A loop histidine sits at the heart of this site, touched from two of the binder's helices and accompanied by several lysines and arginines. The target is a serine aminopeptidase S33 domain-containing protein from Pseudomonadota. All structures and binding effects here are predictions, and experiments might show otherwise.

Target sequence: MVEPSDFPCGKTPVMIPGPAGELEALCGCPREPAGATAVICHPHPLHGGTMHNKVVYTVARALEDLGLYTVRFNFRGVGASTGVFDAGRGETEDLLAVLRWAAGRRPGDRFWLAGFSFGSYVAARAVSRWATERLISIAPPVARFDFSEFPRPDCPWLVVQGDADEVVDPGAVFGWLEGLQPAPEVIRMEGAGHFFHGRLIELREQLKSALGA

Starting minibinder, 66 residues: MTEEEVKKLIERFKKRPPDAEQAEKLLDLLFEFHEEAVKSGSFSPSTMEDLLDFMDELEEIIKKNR

Predicted structure:
């Protein structure tokens, strides 16, 4: 099959039909495809959350380096995406719409879900509703959002948490992780804050090392 | 900075790439500028991606030279 012409990679957004209107998205192509596609969820809009978020971009680049096609998209009410913020419920439906769209363009690909902060909550909610090969959670806001309200993700799960995070309490995250069975794989980044300022190269390299084995 | 000024900055440094010290200073400045640009929503998506790509190139220069 011809891959490059069927996946709209580049810096020009596409509009994906979503449950609350169209969803603005950016697609990335790997140089050496590995048979998988990732969808990456941005953080809360009130905390500067869009598909252009630096952490979201870094995750997308790391996964492309590993051979994944990537989709970054704006949740409802963000950028050119229509609708209104719905605290994770509607955003989960947005993610599922993007997944259905991507699957139509990459038939047979395995799927990875990733999210940063609020986006990690949305991604985790979706695992029980979409066959997911790998879940990646960056700074999961476990004190603000209830990760026990949906089935524990049953796929391989990587969690990344800075221990100087000023937005998501690292103690709450590490305490929550201790109670999970089976335990996710955990990357603790000593001295990293919520936005990984000055640490984005390290984040990219750690993701590639953990996920590329 | 305006969208046009960002484009000119990127073009200038593609013609004359910064050394590692310049790249570090420029990256710190652009990190804060990018955060402001995301909040304002005033730049086109392609310009935002060009800025992110440029910041990634700066990080590679820094990494290569420690």
């Amino acid at each position: 099959m011809v891959e490059p012409s069927d996946f709209p990679c580049g810096k020009t957004p596409v509009m994906i039909p979503g449950p609350a209107g169209e969803l603005e998205a950016l697609c990335g192509c790997p140089r050496e495809p590995a048979g998988a596609t990732a969808v990456i969820c941005h953080p809360h809009p009130l905390h500067g959350g869009t598909m252009h978020n630096k952490v979201v971009y870094t995750v997308a680049r790391a996964l492309e380096d590993l051979g994944l096609y990537t989709v970054r998209f704006n949740f409802r009410g963000v950028g050119a995406s229509t609708g209104v913020f719905d605290a994770g419920r509607g955003e989960t439906e947005d993610l599922l719409a993007v997944l259905r769209w991507a699957a139509g363009r990459r038939p047979g690909d395995r799927f990875w879900l990733a999210g940063f902060s609020f986006g990690s909550y949305v991604a985790a909610r979706a695992v029980s509703r979409w066959a997911t090969e790998r879940l990646i959670s960056i700074a999961p806001p476990v004190a603000r959002f209830d990760f026990s309200e949906f089935p524990r993700p049953d796929c391989p799960w990587l969690v990344v948490q800075g221990d100087a995070d000023e937005v998501v309490d690292p103690g709450a995250v590490f305490g929550w992780l201790e109670g999970l069975q089976p335990a996710p794989e955990v990357i603790r980044m000593e001295g990293a804050g919520h936005f990984f300022h000055g640490r984005l190269i390290e984040l990219r390299e750690q993701l590639k090392s953990a996920l590329g084995a | 900075m305006t969208e046009e000024e960002v484009k000119k900055l990127i073009e200038r440094f593609k013609k004359r790439p910064p050394d590692a010290e310049q790249a570090e200073k420029l990256l710190d400045l652009l990190f804060e500028f990018h955060e402001e640009a995301v909040k304002s929503g005033s730049f086109s998506p392609s310009t935002m991606e060009d800025l992110l790509d440029f910041m990634d190139e700066l990080e590679e220069i820094i990494k290569k030279n420690r």

That histidine is the target's His52. The binder's Met48, Glu49 and Leu52 surround it from helix 3, while His34 in helix 2 hydrogen-bonds to its backbone. Acidic side chains along helix 3 pair with the target's Lys11, Arg72 and Arg204. Each round modifies the parent, meaning the best design so far.

## Round 1: E35W

The predicted effect of E35W, in helix 2, is neutral. Glu35 only grazes the target's Lys54 and Phe195, whereas tryptophan rests against its His47, Gly48 and Phe195. Binder His34 loses a hydrogen bond to target Lys54, which may cancel the gain. The parent stays.

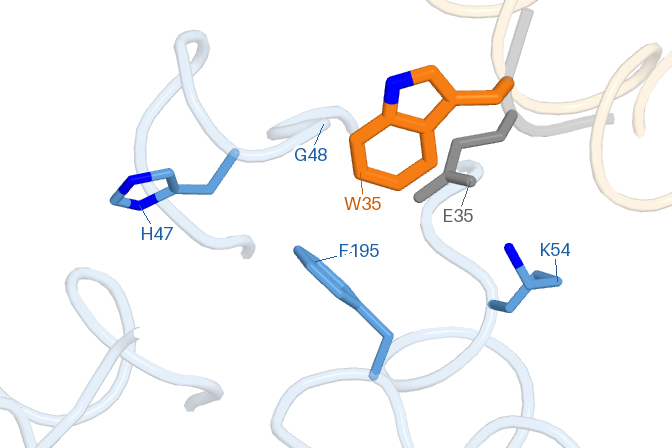
E35W, with the old side chain gray, the new one orange, and target His47, Gly48, Lys54 and Phe195 blue. Throughout, dashed lines are the polar contacts of just the one model drawn; the text follows the consensus of the predictions, so the two can differ.

## Round 2: L52I

L52I, in helix 3, has a strongly negative predicted effect and is dropped. Leucine lies against the target's His52, Lys54 and Tyr57, but isoleucine misses Lys54. Packing also disappears between binder Glu49 and target His52, and between binder Asp56 and target Tyr57. Branching closer to the backbone probably disturbs how the helix sits.

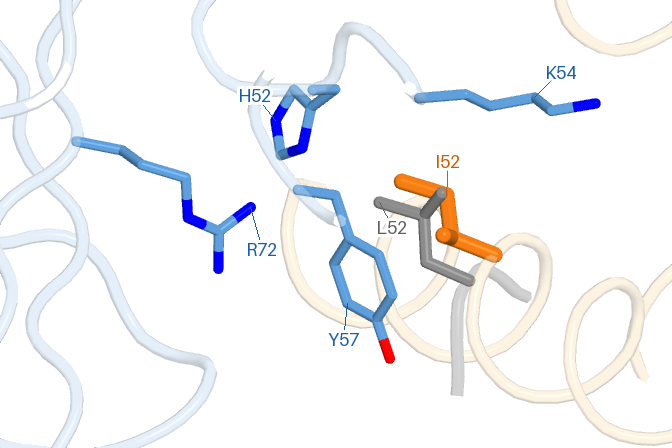
L52I among target His52, Lys54, Tyr57 and Arg72.

## Round 3: E49D+D53N+D56A+K63R

For E49D+D53N+D56A+K63R, the predicted effect is strongly negative. In the parent, these helix 3 positions form salt bridges with the target's Arg72, Lys11, Arg204 and Glu205, respectively. The variant cannot be placed reliably and is discarded. Shortening one acid and removing two plausibly weakens the match to a basic surface, though no single substitution can be blamed.

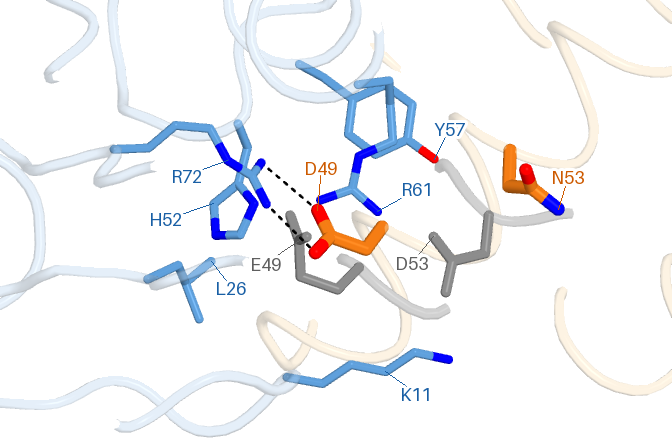
E49D and D53N near target Lys11, His52, Tyr57 and Arg72.

## Round 4: V38E

V38E, in helix 2, has a positive predicted effect. Valine simply leans on the target's Gly48 and Thr50. Glutamate keeps the Thr50 contact and hydrogen-bonds to that residue and to the backbone of target Thr50 and Asn53. A longer, polar side chain appears to engage loop groups that valine cannot. This variant becomes the parent.

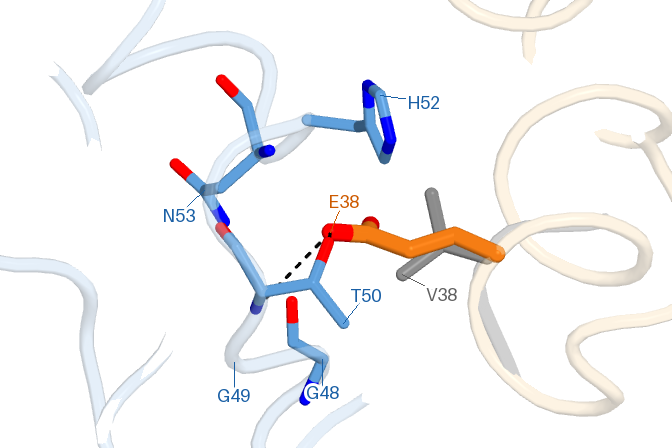
V38E beside target Gly48, Thr50 and Asn53.

## Round 5: H34F+D53Y+E59K+K63R

Combining H34F+D53Y+E59K+K63R gives a large negative predicted effect, and the parent stands. No dependable binding mode emerges. Phenylalanine cannot make the hydrogen bonds from binder His34 to target His52 and Lys54, and tyrosine lacks the charge that pairs binder Asp53 with target Lys11. Either loss could matter, as could the two substitutions beside target Ile201.

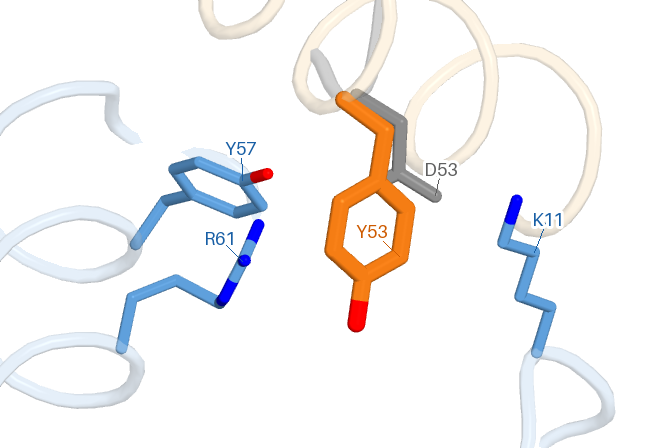
D53Y laid onto the parent's pose, with target Lys11, Tyr57 and Arg61.

## Round 6: F31W+H34Y+P45L+M55I

The predicted effect of F31W+H34Y+P45L+M55I is sharply negative, so none is kept. In the parent, Phe31, His34 and Met55 all touch the target's Lys54, while Pro45 meets its Pro13. Larger rings might crowd the lysine, but the variant's placement is too uncertain to tell.

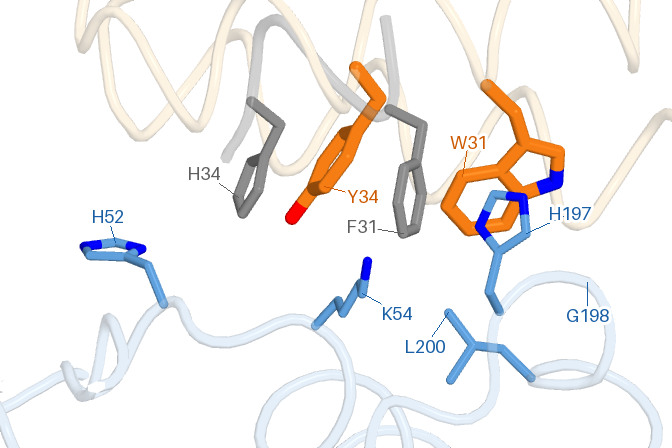
F31W and H34Y near target His52, Lys54 and His197.

## Round 7: E49Y

With E49Y, the predicted effect is strongly negative. Glu49 lies against the target's Lys11, Leu26 and His52, hydrogen-bonds to that histidine and forms a salt bridge with target Arg72. Tyrosine retains only the Lys11 contact, and binder Asp53 loses its salt bridge to that lysine. New packing of binder Glu38 against target Asn53 does not compensate. This spot seems to need the carboxylate, and Glu49 stays.

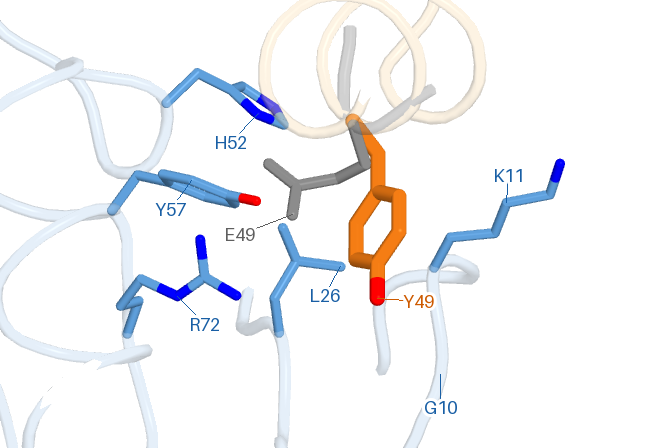
E49Y among target Lys11, Leu26, His52 and Arg72.

## Round 8: E38K+E49F+D53E+D56Q

E38K+E49F+D53E+D56Q is heavily negative in its predicted effect and is set aside. The complex cannot be modelled with confidence. The set reverses the charge facing target Thr50 and removes the acids paired with target Arg72, Arg61 and Arg204, so poorer charge complementarity is a likely cause.

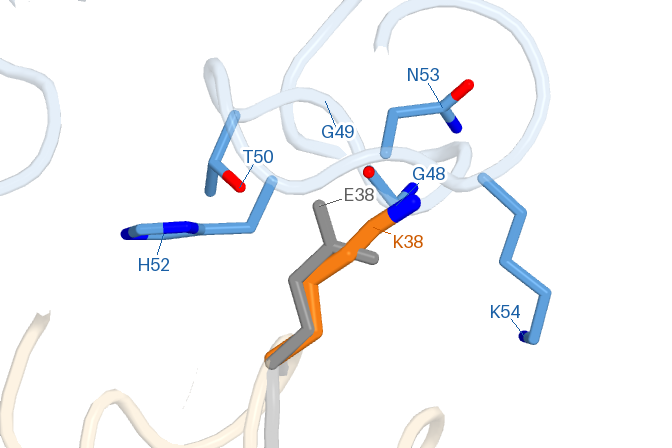
E38K laid onto the parent's pose, beside target Thr50, Asn53 and Lys54.

## Round 9: E38M

E38M has an essentially neutral predicted effect. Methionine gives up glutamate's hydrogen bonds and instead nestles against the target's Thr50, His52 and Asn53. Reaching well into this loop may therefore matter more than carrying a negative charge. The parent keeps Glu38.

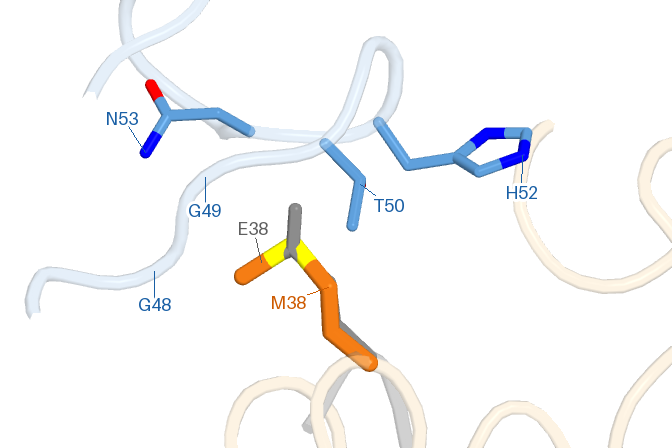
E38M beside target Thr50, His52 and Asn53.

## Round 10: E38R+D50E+L52Q+D56M

Together, E38R+D50E+L52Q+D56M have a strongly negative predicted effect and are not kept. Arg38 bonds to the backbone of target Gly48 in place of Thr50 and Asn53, and Glu50 loses the salt bridge to target Lys11. Gln52 leaves target Lys54 and bonds to the His52 backbone, which binder His34 releases. Met56 trades salt bridges with target Arg61 and Arg204 for added packing, although binder Glu49 picks up Arg61. The lost polar contacts may outweigh their replacements.

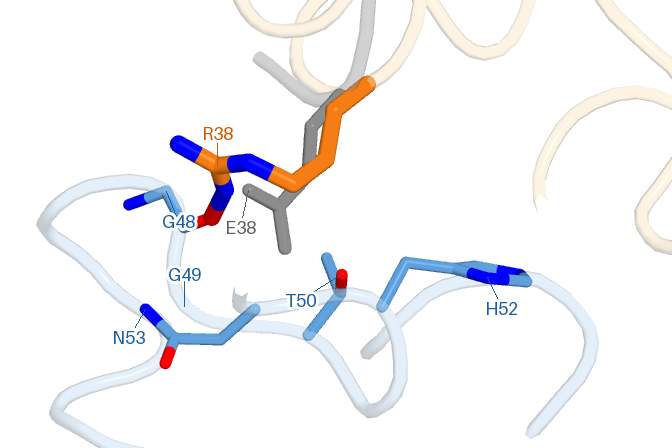
E38R near target Gly48, Thr50 and His52.

## Round 11: H34R+P45F+S46R+D50E

For H34R+P45F+S46R+D50E, the predicted effect is markedly negative, leaving the parent in place. There is no trustworthy structure for the variant. The new arginines occupy positions near the target's Lys54 and Lys11, where repulsion is plausible, and phenylalanine adds bulk by its Pro13.

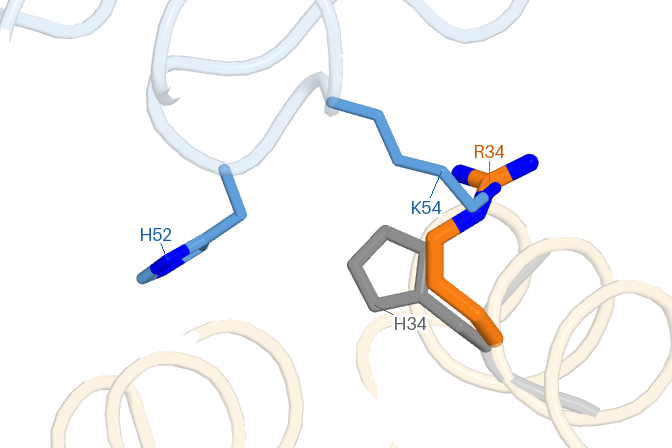
H34R laid onto the parent's pose, with target His52 and Lys54.

## Round 12: P45L

On its own, P45L has a large negative predicted effect and is rejected. Pro45, early in helix 3, touches the target's Pro13. Leucine keeps that contact and also reaches target Glu24, Met51 and His52, so the contacts do not explain the decline. This substitution may have contributed to the result in round 6.

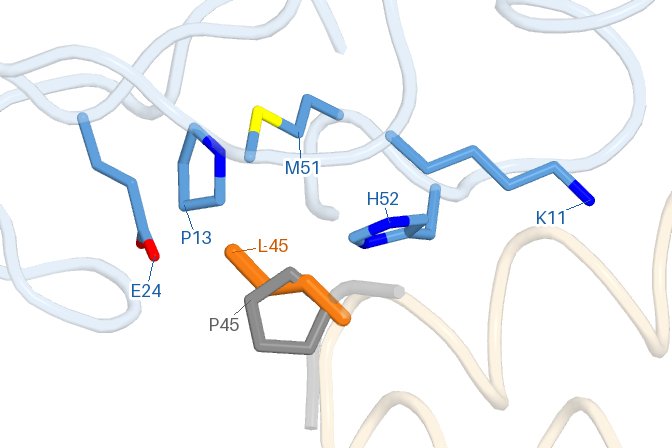
P45L among target Pro13, Glu24, Met51 and His52.

## Round 13: E59M

The predicted effect of E59M is negligible. Late in helix 3, Glu59 rests on the target's Ile201, and methionine extends the contact to its Leu200. Extra coverage of this hydrophobic patch brings no evident benefit, so Glu59 remains.

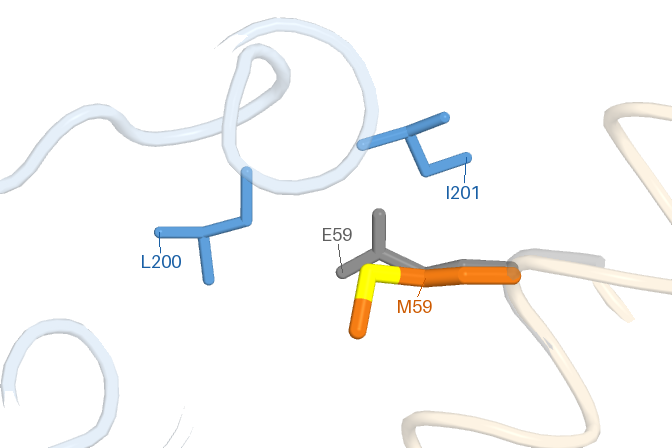
E59M beside target Leu200 and Ile201.

## Round 14: E38Q+L52R+D56T+K63Q

E38Q+L52R+D56T+K63Q produces a strongly negative predicted effect and goes no further. How the variant would sit is unresolved. Arginine replaces the central leucine next to target Lys54, and threonine cannot form salt bridges with target Arg61 and Arg204. Both are plausible causes, but neither is tested alone.

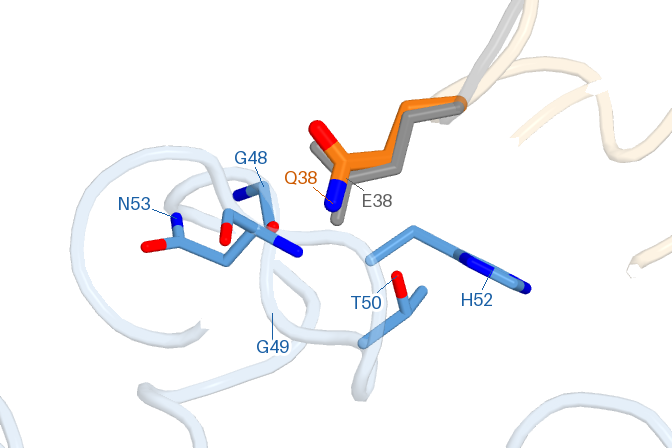
E38Q laid onto the parent's pose, near target Gly48, Thr50 and Asn53.

## Round 15: F31Y+S40T+P45S+D56E

With F31Y+S40T+P45S+D56E, the predicted effect is positive, and the variant becomes the parent. Tyr31 preserves phenylalanine's contacts with target Lys54 and His197, while Thr40, like serine, makes no lasting contact. Ser45 still touches target Pro13 and adds a hydrogen bond to His52. Glu56 keeps the salt bridges to target Arg61 and Arg204 and gains a hydrogen bond to target Tyr57.

Elsewhere, binder Glu38 now touches target Gly48, and binder His34 loses its hydrogen bond to target Lys54. The new hydrogen bonds may explain the improvement, but the credit belongs to the whole set.

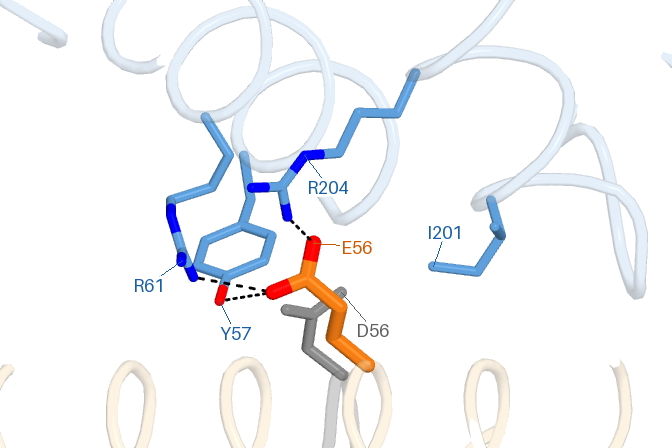
D56E among target Tyr57, Arg61, Ile201 and Arg204.

## Round 16: D28E

D28E, in helix 2, is neutral in its predicted effect and is not adopted. Aspartate only brushes the target's His197, and glutamate finds no stable partner, suggesting a peripheral position. Binder Glu38 slips off target Gly48 at no apparent cost.

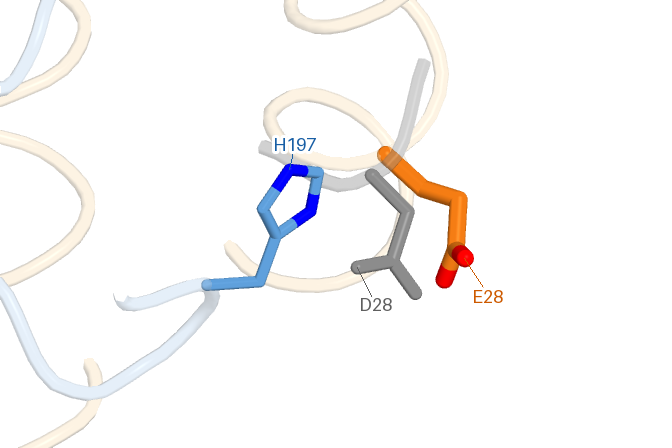
D28E near target His197.

## Round 17: S44T

S44T has no appreciable predicted effect, and the parent is unchanged. Neither side chain at this binder loop position holds a contact with the target. The packing of binder Glu38 against target Gly48 again lapses and appears dispensable.

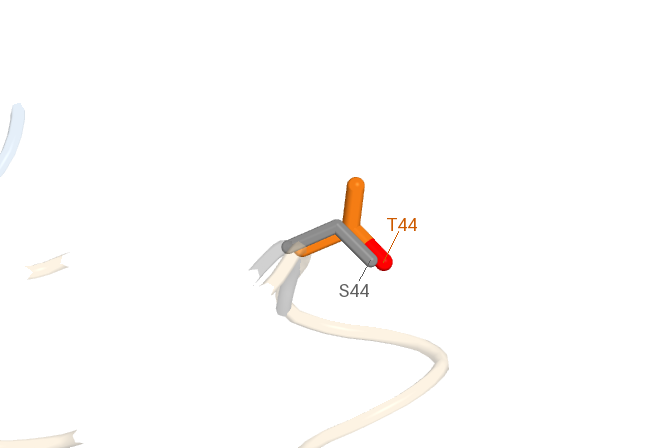
S44T, with no target residue close enough to be drawn.

## What the target favors

The best design comes from round 15. It carries F31Y+V38E+S40T+P45S+D56E, with a positive predicted effect relative to the start.

Final sequence: MTEEEVKKLIERFKKRPPDAEQAEKLLDLLYEFHEEAEKTGSFSSSTMEDLLDFMEELEEIIKKNR

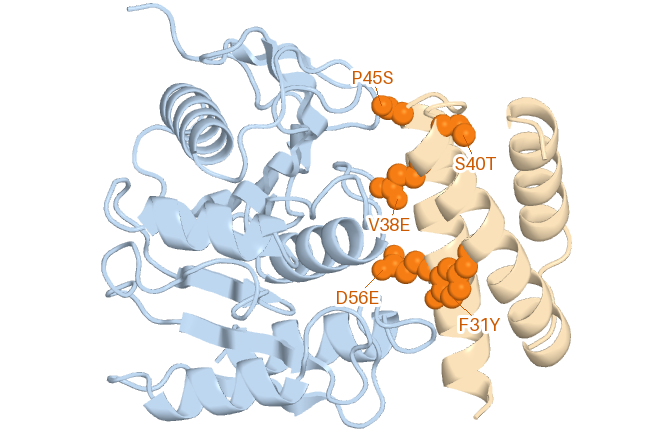
The final complex, with the target pale blue, the binder pale orange and side chains that differ from the start as orange spheres.

The predictions favor a close fit around the target's His52, built on binder Glu49 and Leu52. These have the clearest support from single substitutions: position 49 suits an acid that reaches target Arg72, and position 52 does not tolerate even isoleucine. The binder's His34, Met48 and an aromatic ring at 31 complete this region, though none is tested alone.

Along helix 3, the models favor acids at binder positions 50, 53 and 56, facing the target's Lys11, Arg61 and Arg204. Binder position 38 prefers glutamate or methionine, long enough to reach target Asn53, and position 45 suits a small residue such as proline or serine. The substitutions tried at binder positions 28, 35, 44 and 59 change little.

The predictions argue against bulk at 45, an aromatic ring at 49, and combinations that strip away acids or add positive charge opposite this basic surface. Additional contacts alone do not ensure better predicted binding.